Student: The target is an RNase H type-1 domain-containing protein from Candidatus Shapirobacteria: MEISVYTDGGARGNPGPAGYGLVVYDQSHQILYQEKKFLGVKTNNEAEYLGLIAALAWVQNNSSKFSLHQITFYSDSELLVRQILGLYKVKSKNLKPLFATAQNLFTQINLPYQFRHVLREGNSLADKLANQAMDLRP

The starting nanobody, numbered sequentially, is: ELQLVESGGGLVQAGGSLTVSCAASGFTLSSYNMHWSRQAPGKERELVATIYSDGDTQYADTVKGRFTISRDNAKNTLYLQMNSLKPEDTAMYYCARERGNYVFGLYWGQGTQVTVSG

Computed backbone of the complex, before any changes:
């Protein structure tokens, strides 16, 4: 099975009440999984990374169940995509451990992948889930 | 052995045009997302253009409407057609392939210099 994984993260303020949205589609564009999560007080970029980590954790836990063999990741965060591609260094104290966690999960998953940057309009469901999550603040 | 070899750089007058090429070997170019990046002296590398494995393209705002990324699958070669060149486009131009397996990152070529005078 080939899947498409959309993530978005954000905060009300930077830092502020934060959340992420995550959507997984199969090759027929049917939703296999969706998730939203309130993160407490985080920066926008921390929320983006935590969304990606949640997506990677889902893939790790479900790769055998769905016989996954190809993954395309979609994000509207230019910083995230450029850092993952190795174009930008990760200098932030808060982002370094998140980047290391994502990197380790990619290695453990051991599947072919592609990364695509999309405009916010192309990430609407993940964006909606992230906004709903930010508004769930306890 | 994976290789990316850029060529076609040179000196060009402002307002002129230039095409740079990237000959790929050791892999099928159309199976991967491919990128052009550039680095001016003293600056960080900047992503300029992307062609995805399905043929879709994306451009940096600074080059949109002036630059065109394309590929010739029979020659296994990536191109960047640059029109309406400005002095600010002076940089070393690199092609890159996404690694696509197991680890983050890009495979890089050695680059080709483009210098825009005037």
């Amino acid at each position: 099975m080939e899947i498409s994984v959309y993530t978005d993260g954000g905060a009300r303020g930077n830092p502020g009440p934060a959340g992420y949205g995550l959507v997984v589609y199969d090759q027929s564009h049917q939703i296999l999984y969706q998730e939203k999560k309130f993160l407490g007080v985080k920066t926008n970029n921390e929320a983006e990374y935590l969304g990606l980590i949640a997506a990677l954790a889902w893939v790790q836990n479900n790769s055998s169940k769905f016989s996954l063999h190809q993954i395309t990741f979609y994000s509207d965060s230019e910083l995230l995509v450029r850092q993952i591609l190795g174009l930008y260094k990760v200098k932030s104290k808060n982002l370094k451990p998140l980047f290391a966690t994502a990197q380790n999960l990619f290695t453990q998953i051991n599947l072919p992948y592609q990364f695509r940057h999309v405009l916010r309009e192309g990430n609407s469901l993940a964006d909606k889930l992230a906004n709903q999550a930010m508004d769930l603040r306890p | 052995e994976l290789q990316l070899v850029e060529s076609g750089g040179g000196l060009v007058q402002a307002g002129g045009s230039l095409t740079v090429s990237c000959a790929a070997s050791g892999f099928t170019l159309s199976s991967y997302n491919m990128h052009w990046s550039r680095q001016a002296p003293g600056k960080e590398r900047e992503l300029v253009a992307t062609i995805y494995s399905d043929g879709d393209t994306q451009y940096a705002d600074t080059v949109k409407g002036r630059f065109t990324i394309s590929r010739d699958n029979a020659k296994n070669t990536l191109y960047l057609q640059m029109n309406s060149l400005k002095p600010e486009d002076t940089a070393m131009y690199y092609c890159a392939r996404e690694r696509g397996n197991y680890v983050f990152g890009l495979y890089w070529g050695q680059g080709t210099q483009v210098t825009v005078s005037g």

Tutor: All structures and binding effects here are computed predictions, not laboratory measurements.

Student: Do valine in place of the binder's Glu98, phenylalanine in place of Gly100 and tryptophan in place of Gly105 weaken binding?

Tutor: Yes, predicted binding falls sharply. Originally, Glu98 and Gly100 in the CDR3 loop hydrogen-bond to the target's backbone at Phe115 and Tyr113. This candidate has no reliable pose; bulk replacing two glycines may distort the loop.

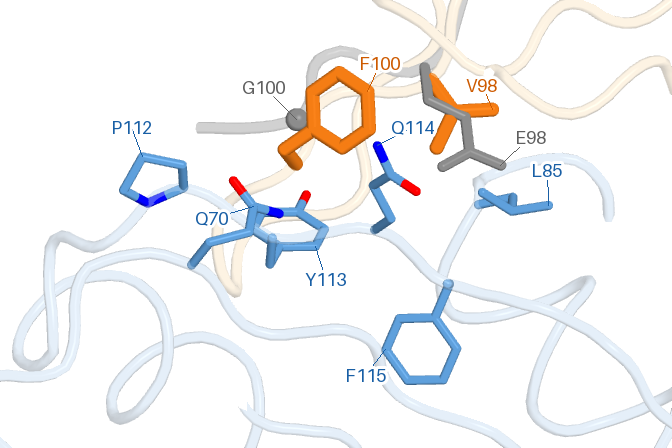
Phenylalanine in place of Gly100 and valine in place of Glu98 near target Tyr113 and Phe115, with old side chains gray, new ones orange and target residues blue. Only one of the repeated predictions is pictured each time, with dashes for its possible hydrogen bonds; the discussion ignores those that don't recur across predictions.

Student: With alanine in place of Tyr102 and tyrosine in place of Leu106, does the binder hold on as well?

Tutor: No, its predicted hold is far poorer. Tyr102 originally touches target Thr107 and Asn110, and Leu106 meets target Leu85 and Leu87. Without a trustworthy new pose, neither edit can be singled out.

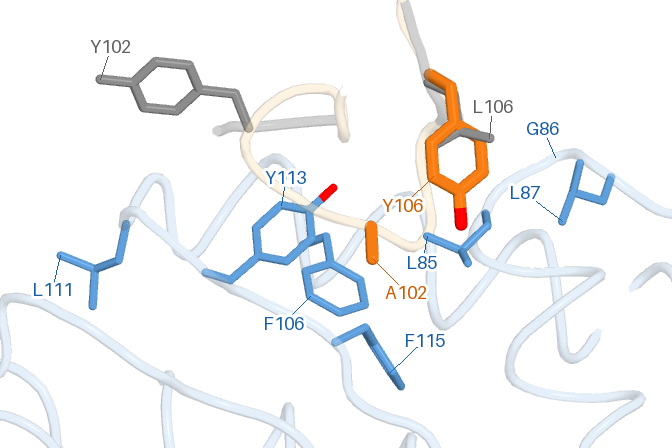
Alanine in place of Tyr102 and tyrosine in place of Leu106, with target Leu87 and Leu111.

Student: Could aspartate in place of Glu98 boost affinity?

Tutor: No, expected affinity drops steeply, and the placement becomes uncertain. Aspartate keeps the charge but may be too short to reach target Leu85 and Phe115.

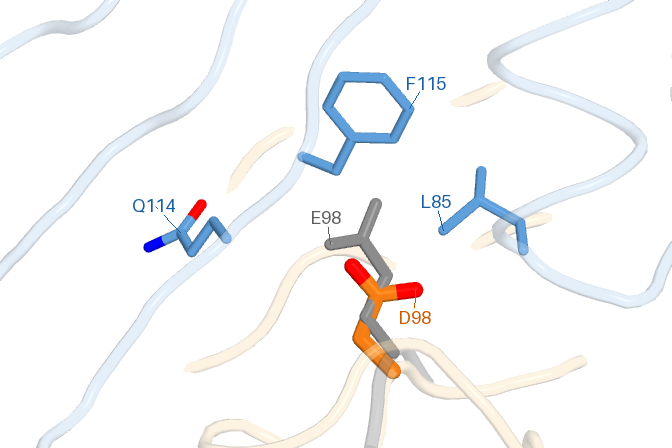
Aspartate in place of Glu98, near target Leu85 and Phe115.

Student: Would proline in place of Glu98 be a step backward?

Tutor: Yes, modelled binding worsens greatly, with no convincing complex. Proline cannot reproduce glutamate's hydrogen bond to target Phe115 and may strain the loop's base.

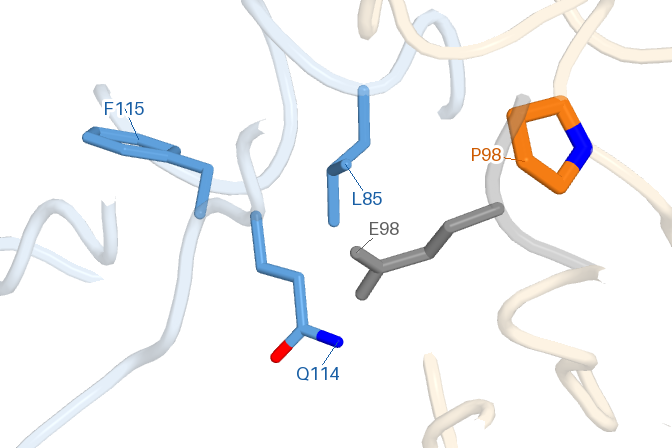
Proline in place of Glu98, near target Leu85 and Phe115.

Student: Does valine in place of Leu106 weaken binding?

Tutor: No, it greatly strengthens predicted binding, making this the current lead. Leucine touches target Leu85 and Leu87; valine touches only Leu87, and the binder shifts. Its Asn33 replaces Ser53 in bonding to target Gln114, while its His35 and Leu47 gain packing against target Leu87 and Arg82, respectively. Binder Tyr102 leaves target Thr107 and Asn110. The smaller hydrophobic side chain may allow better seating.

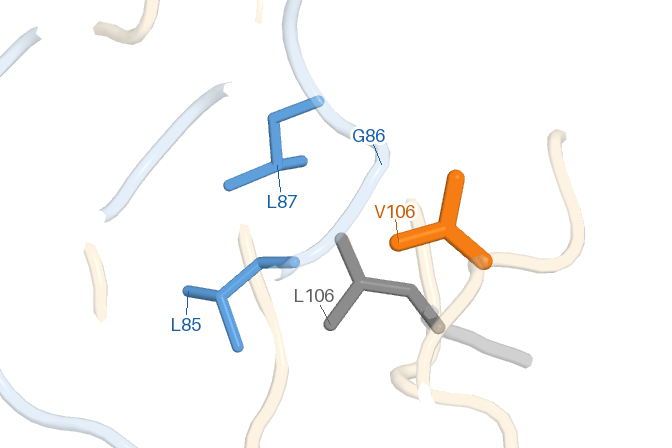
Valine in place of Leu106, beside target Leu85 and Leu87.

Student: With tyrosine in place of Gln58, leucine in place of Phe104 and leucine in place of Val106, does it hold on as well?

Tutor: No, it is predicted to hold less well. Tyr58 trades a hydrogen bond to target His117 for one to Glu78, and binder Asp61 nears that like-charged glutamate. Leu104 covers less target surface than phenylalanine, and Leu106 undoes the valine edit while still touching target Leu87. Any of these could contribute.

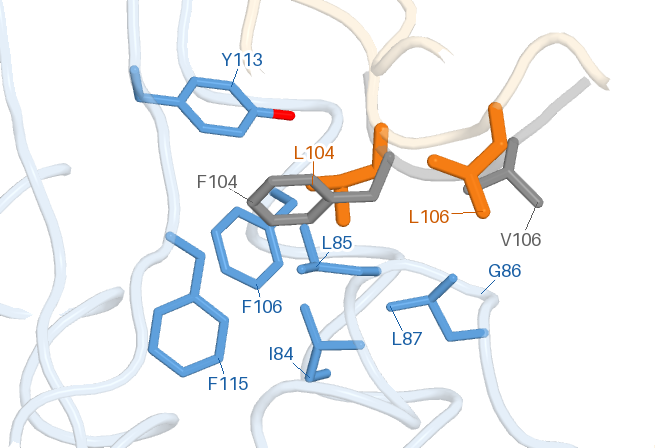
Leucine in place of both Phe104 and Val106, with target Ile84, Leu87 and Tyr113.

Student: Could tryptophan in place of Asn101 boost affinity?

Tutor: No, predicted binding stays about level, so asparagine remains. Both rest against target Pro112 and pair with Tyr113 backbone to backbone. Tryptophan also reaches target Gln70 and Gln114, apparently to little benefit.

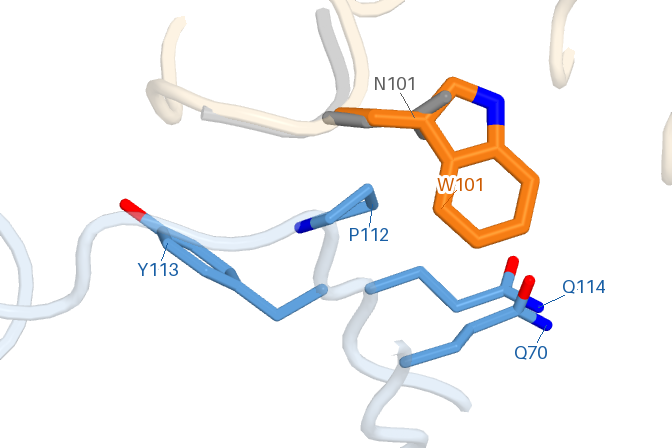
Tryptophan in place of Asn101, with target Gln70, Pro112, Tyr113 and Gln114.

Student: Would glutamine in place of Asp56, leucine in place of Glu98 and asparagine in place of Val106 be a step backward?

Tutor: Yes, a large one in the predictions, leaving no dependable pose. Glutamine cannot keep the salt bridge to target Arg116, leucine removes a polar group near target Leu85, and asparagine probably suits the target's oily Leu87 poorly.

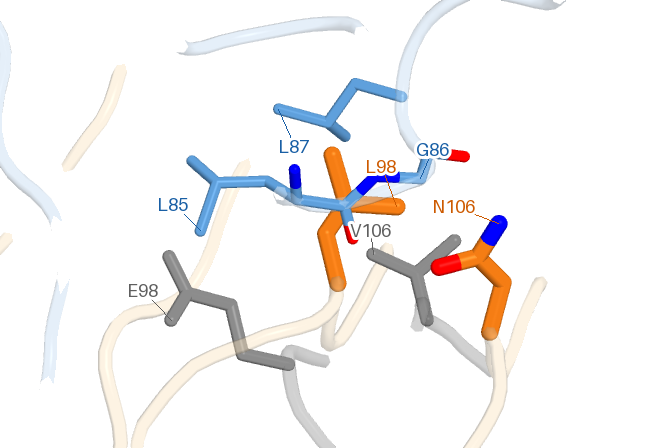
Asparagine in place of Val106 and leucine in place of Glu98, near target Leu85 and Leu87.

Student: Do leucine in place of Asn33 and phenylalanine in place of both Tyr52 and Tyr102 weaken binding?

Tutor: Yes, computed binding is much weaker, and the pose is unresolved. In the current lead, these positions meet target Gln114, Arg116 and the stretch from Leu111 to Tyr113, respectively. Losing Asn33's hydrogen bond is one possible cause.

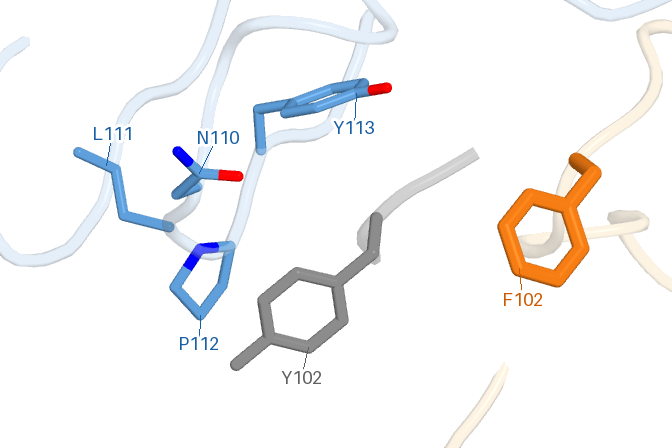
Phenylalanine in place of Tyr102, beside target Leu111 and Pro112.

Student: With tryptophan in place of Tyr102, does the binder hold on as well?

Tutor: No, its modelled hold weakens. Tryptophan adds contact with target Asn110 but loses the backbone bond to Tyr113, while binder Phe104 loses target Leu85, Gln114 and Phe115. The larger ring may displace the loop.

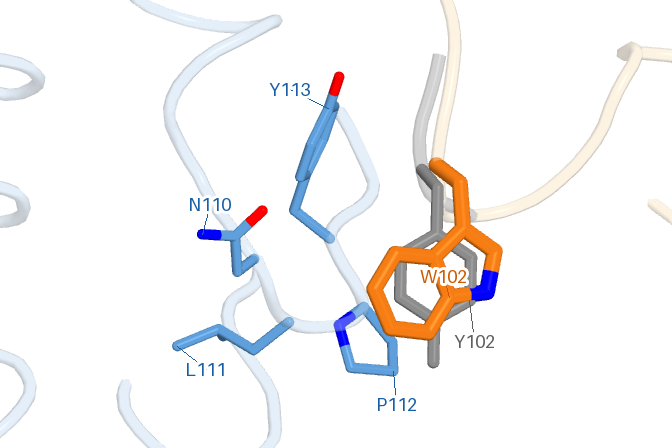
Tryptophan in place of Tyr102, along target Asn110 to Tyr113.

Student: Could glutamate in place of Asp56 and isoleucine in place of Phe104 boost affinity?

Tutor: Yes, predicted binding improves, and both join the current lead. Glu56 keeps the salt bridge to target Arg116. Ile104 has a smaller footprint, on target Ile84, Leu85 and Tyr113, but its backbone now bonds to Tyr113. Binder Tyr102 and Gly105 lose their backbone bonds, so the contacts do not clearly explain the gain.

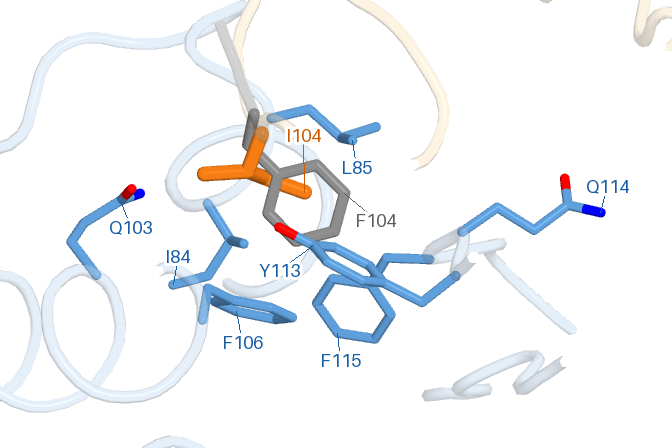
Isoleucine in place of Phe104, among target Ile84, Leu85 and Tyr113.

Student: Would tyrosine in place of Asp54 and valine in place of Ile104 be a step backward?

Tutor: Yes, expected binding worsens severely, with no credible placement. Tyrosine cannot preserve Asp54's salt bridge to target Arg116, and valine may underfill the hydrophobic patch around target Ile84.

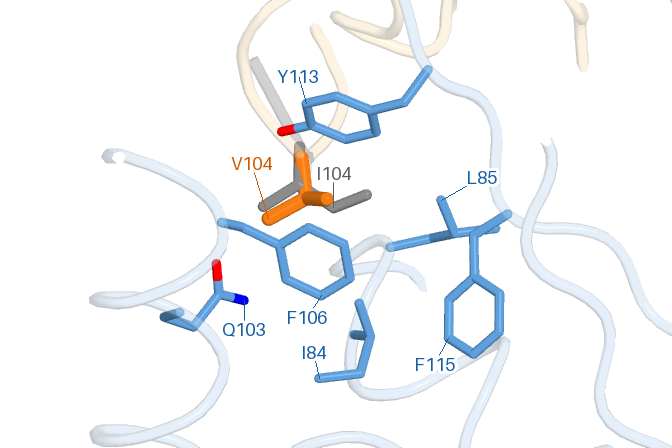
Valine in place of Ile104, among target Ile84, Leu85 and Tyr113.

Student: Do isoleucine in place of His35, tyrosine in place of Gln58 and glutamine in place of Asn101 weaken binding?

Tutor: Yes, drastically in the predictions. In the current lead, His35 meets target Leu87, Gln58 bonds to target His117, and Asn101 pairs with target Tyr113. No reliable structure emerges to show which edit matters.

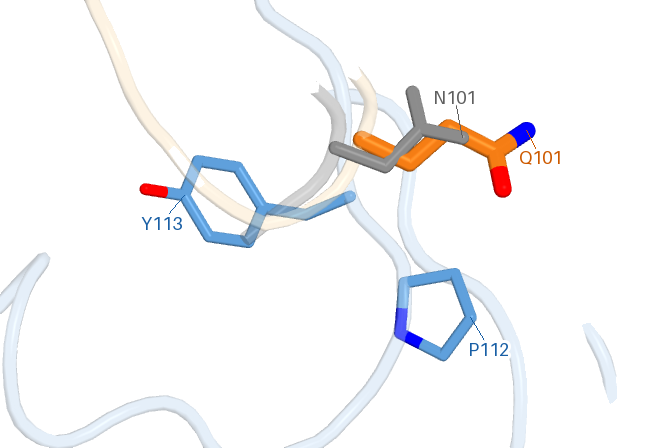
Glutamine in place of Asn101, beside target Pro112 and Tyr113.

Student: With isoleucine in place of Asn101, methionine in place of Val103 and tryptophan in place of Val106, does it hold on as well?

Tutor: No, its computed hold is far worse, with no settled pose. Asn101 lies against target Pro112, and Val103 only grazes target Tyr113. Tryptophan may crowd target Leu87 where valine fits, though that edit is not isolated.

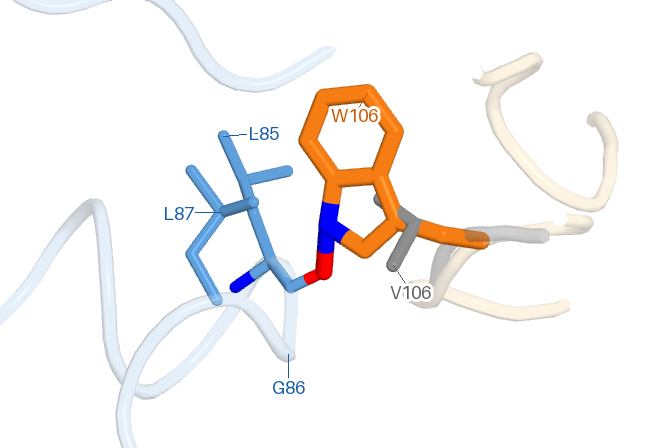
Tryptophan in place of Val106, beside target Leu85 and Leu87.

Student: Could glutamine in place of Asn33 boost affinity?

Tutor: No, predicted affinity plunges, and the complex becomes uncertain. Glutamine offers the same amide, but its extra length probably spoils the hydrogen bond to target Gln114.

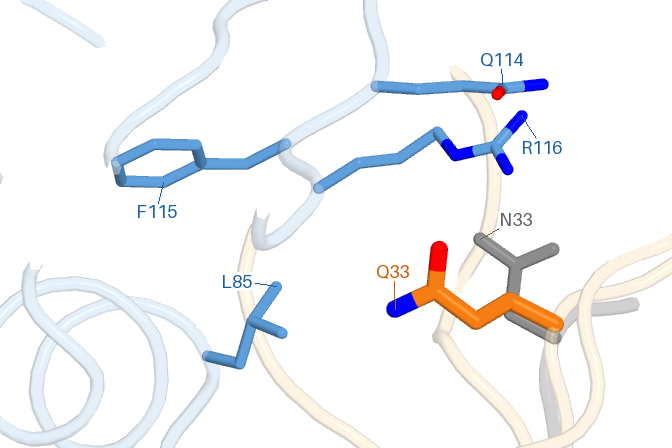
Glutamine in place of Asn33, near target Gln114 and Phe115.

Student: Would proline in place of Asn101, arginine in place of Tyr102 and leucine in place of Ile104 be a step backward?

Tutor: No, a predicted step forward, and all three enter the current lead. Pro101 retains the contacts with target Pro112 and Tyr113, perhaps stiffening the loop. Arg102 still lies along target Leu111 and Pro112 and adds a hydrogen bond to Asn110's backbone. Leu104 exchanges target Leu85 for Phe106, and binder Gly105 regains its backbone bond to target Leu85. The credit belongs to the combination.

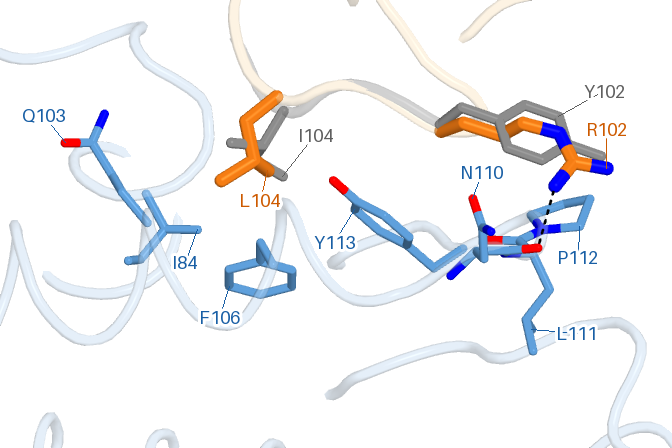
Leucine in place of Ile104 and arginine in place of Tyr102, with target Phe106, Asn110 and Tyr113.

Student: Do histidine in place of Tyr52, aspartate in place of Glu98 and asparagine in place of Leu104 weaken binding?

Tutor: Yes, modelled binding is far weaker, without a believable pose. Aspartate at 98 is already costly alone in the starting design. Histidine may also disturb packing against target Arg116, and polar asparagine seems ill suited to target Ile84 and Phe106.

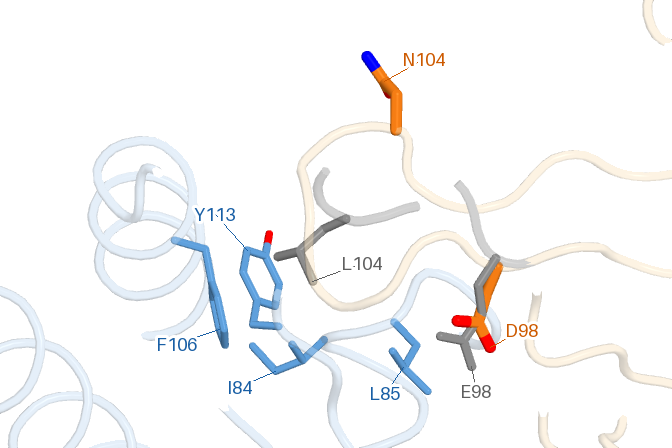
Asparagine in place of Leu104 and aspartate in place of Glu98, with target Ile84, Leu85 and Phe106.

Student: Which candidate is best overall?

Tutor: The one carrying Glu56, Pro101, Arg102, Leu104 and Val106, with a confidently modelled interface and far better predicted binding than the start: ELQLVESGGGLVQAGGSLTVSCAASGFTLSSYNMHWSRQAPGKERELVATIYSDGETQYADTVKGRFTISRDNAKNTLYLQMNSLKPEDTAMYYCARERGPRVLGVYWGQGTQVTVSG

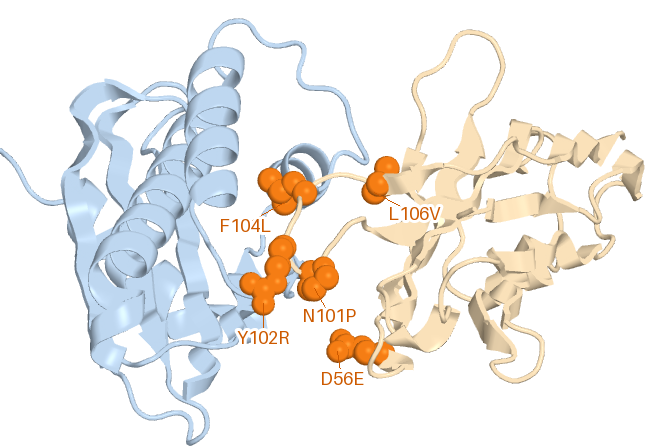
The final complex, target pale blue and binder pale orange, with side chains that differ from the start as orange spheres.

Student: What does this target want from a binder?

Tutor: The predictions favor moderately sized hydrophobic side chains in CDR3: valine at 106 against target Leu87, which binder His35, Leu47 and Trp108 also touch, and leucine or isoleucine at 104, depending on its neighbors, against target Ile84 and Tyr113. They favor backbone hydrogen bonds to that tyrosine, with proline at binder position 101 and arginine at 102 in the best combination.

On the polar side, they favor keeping acidic residues at binder positions 54 and 56, plus Tyr52, around target Arg116, along with Asn33 for target Gln114, Gln58 for target His117 and Glu98 beside target Leu85. They argue against lengthening Asn33, shortening Glu98 or replacing it with proline, placing tryptophan at 102, and adding bulk at 106.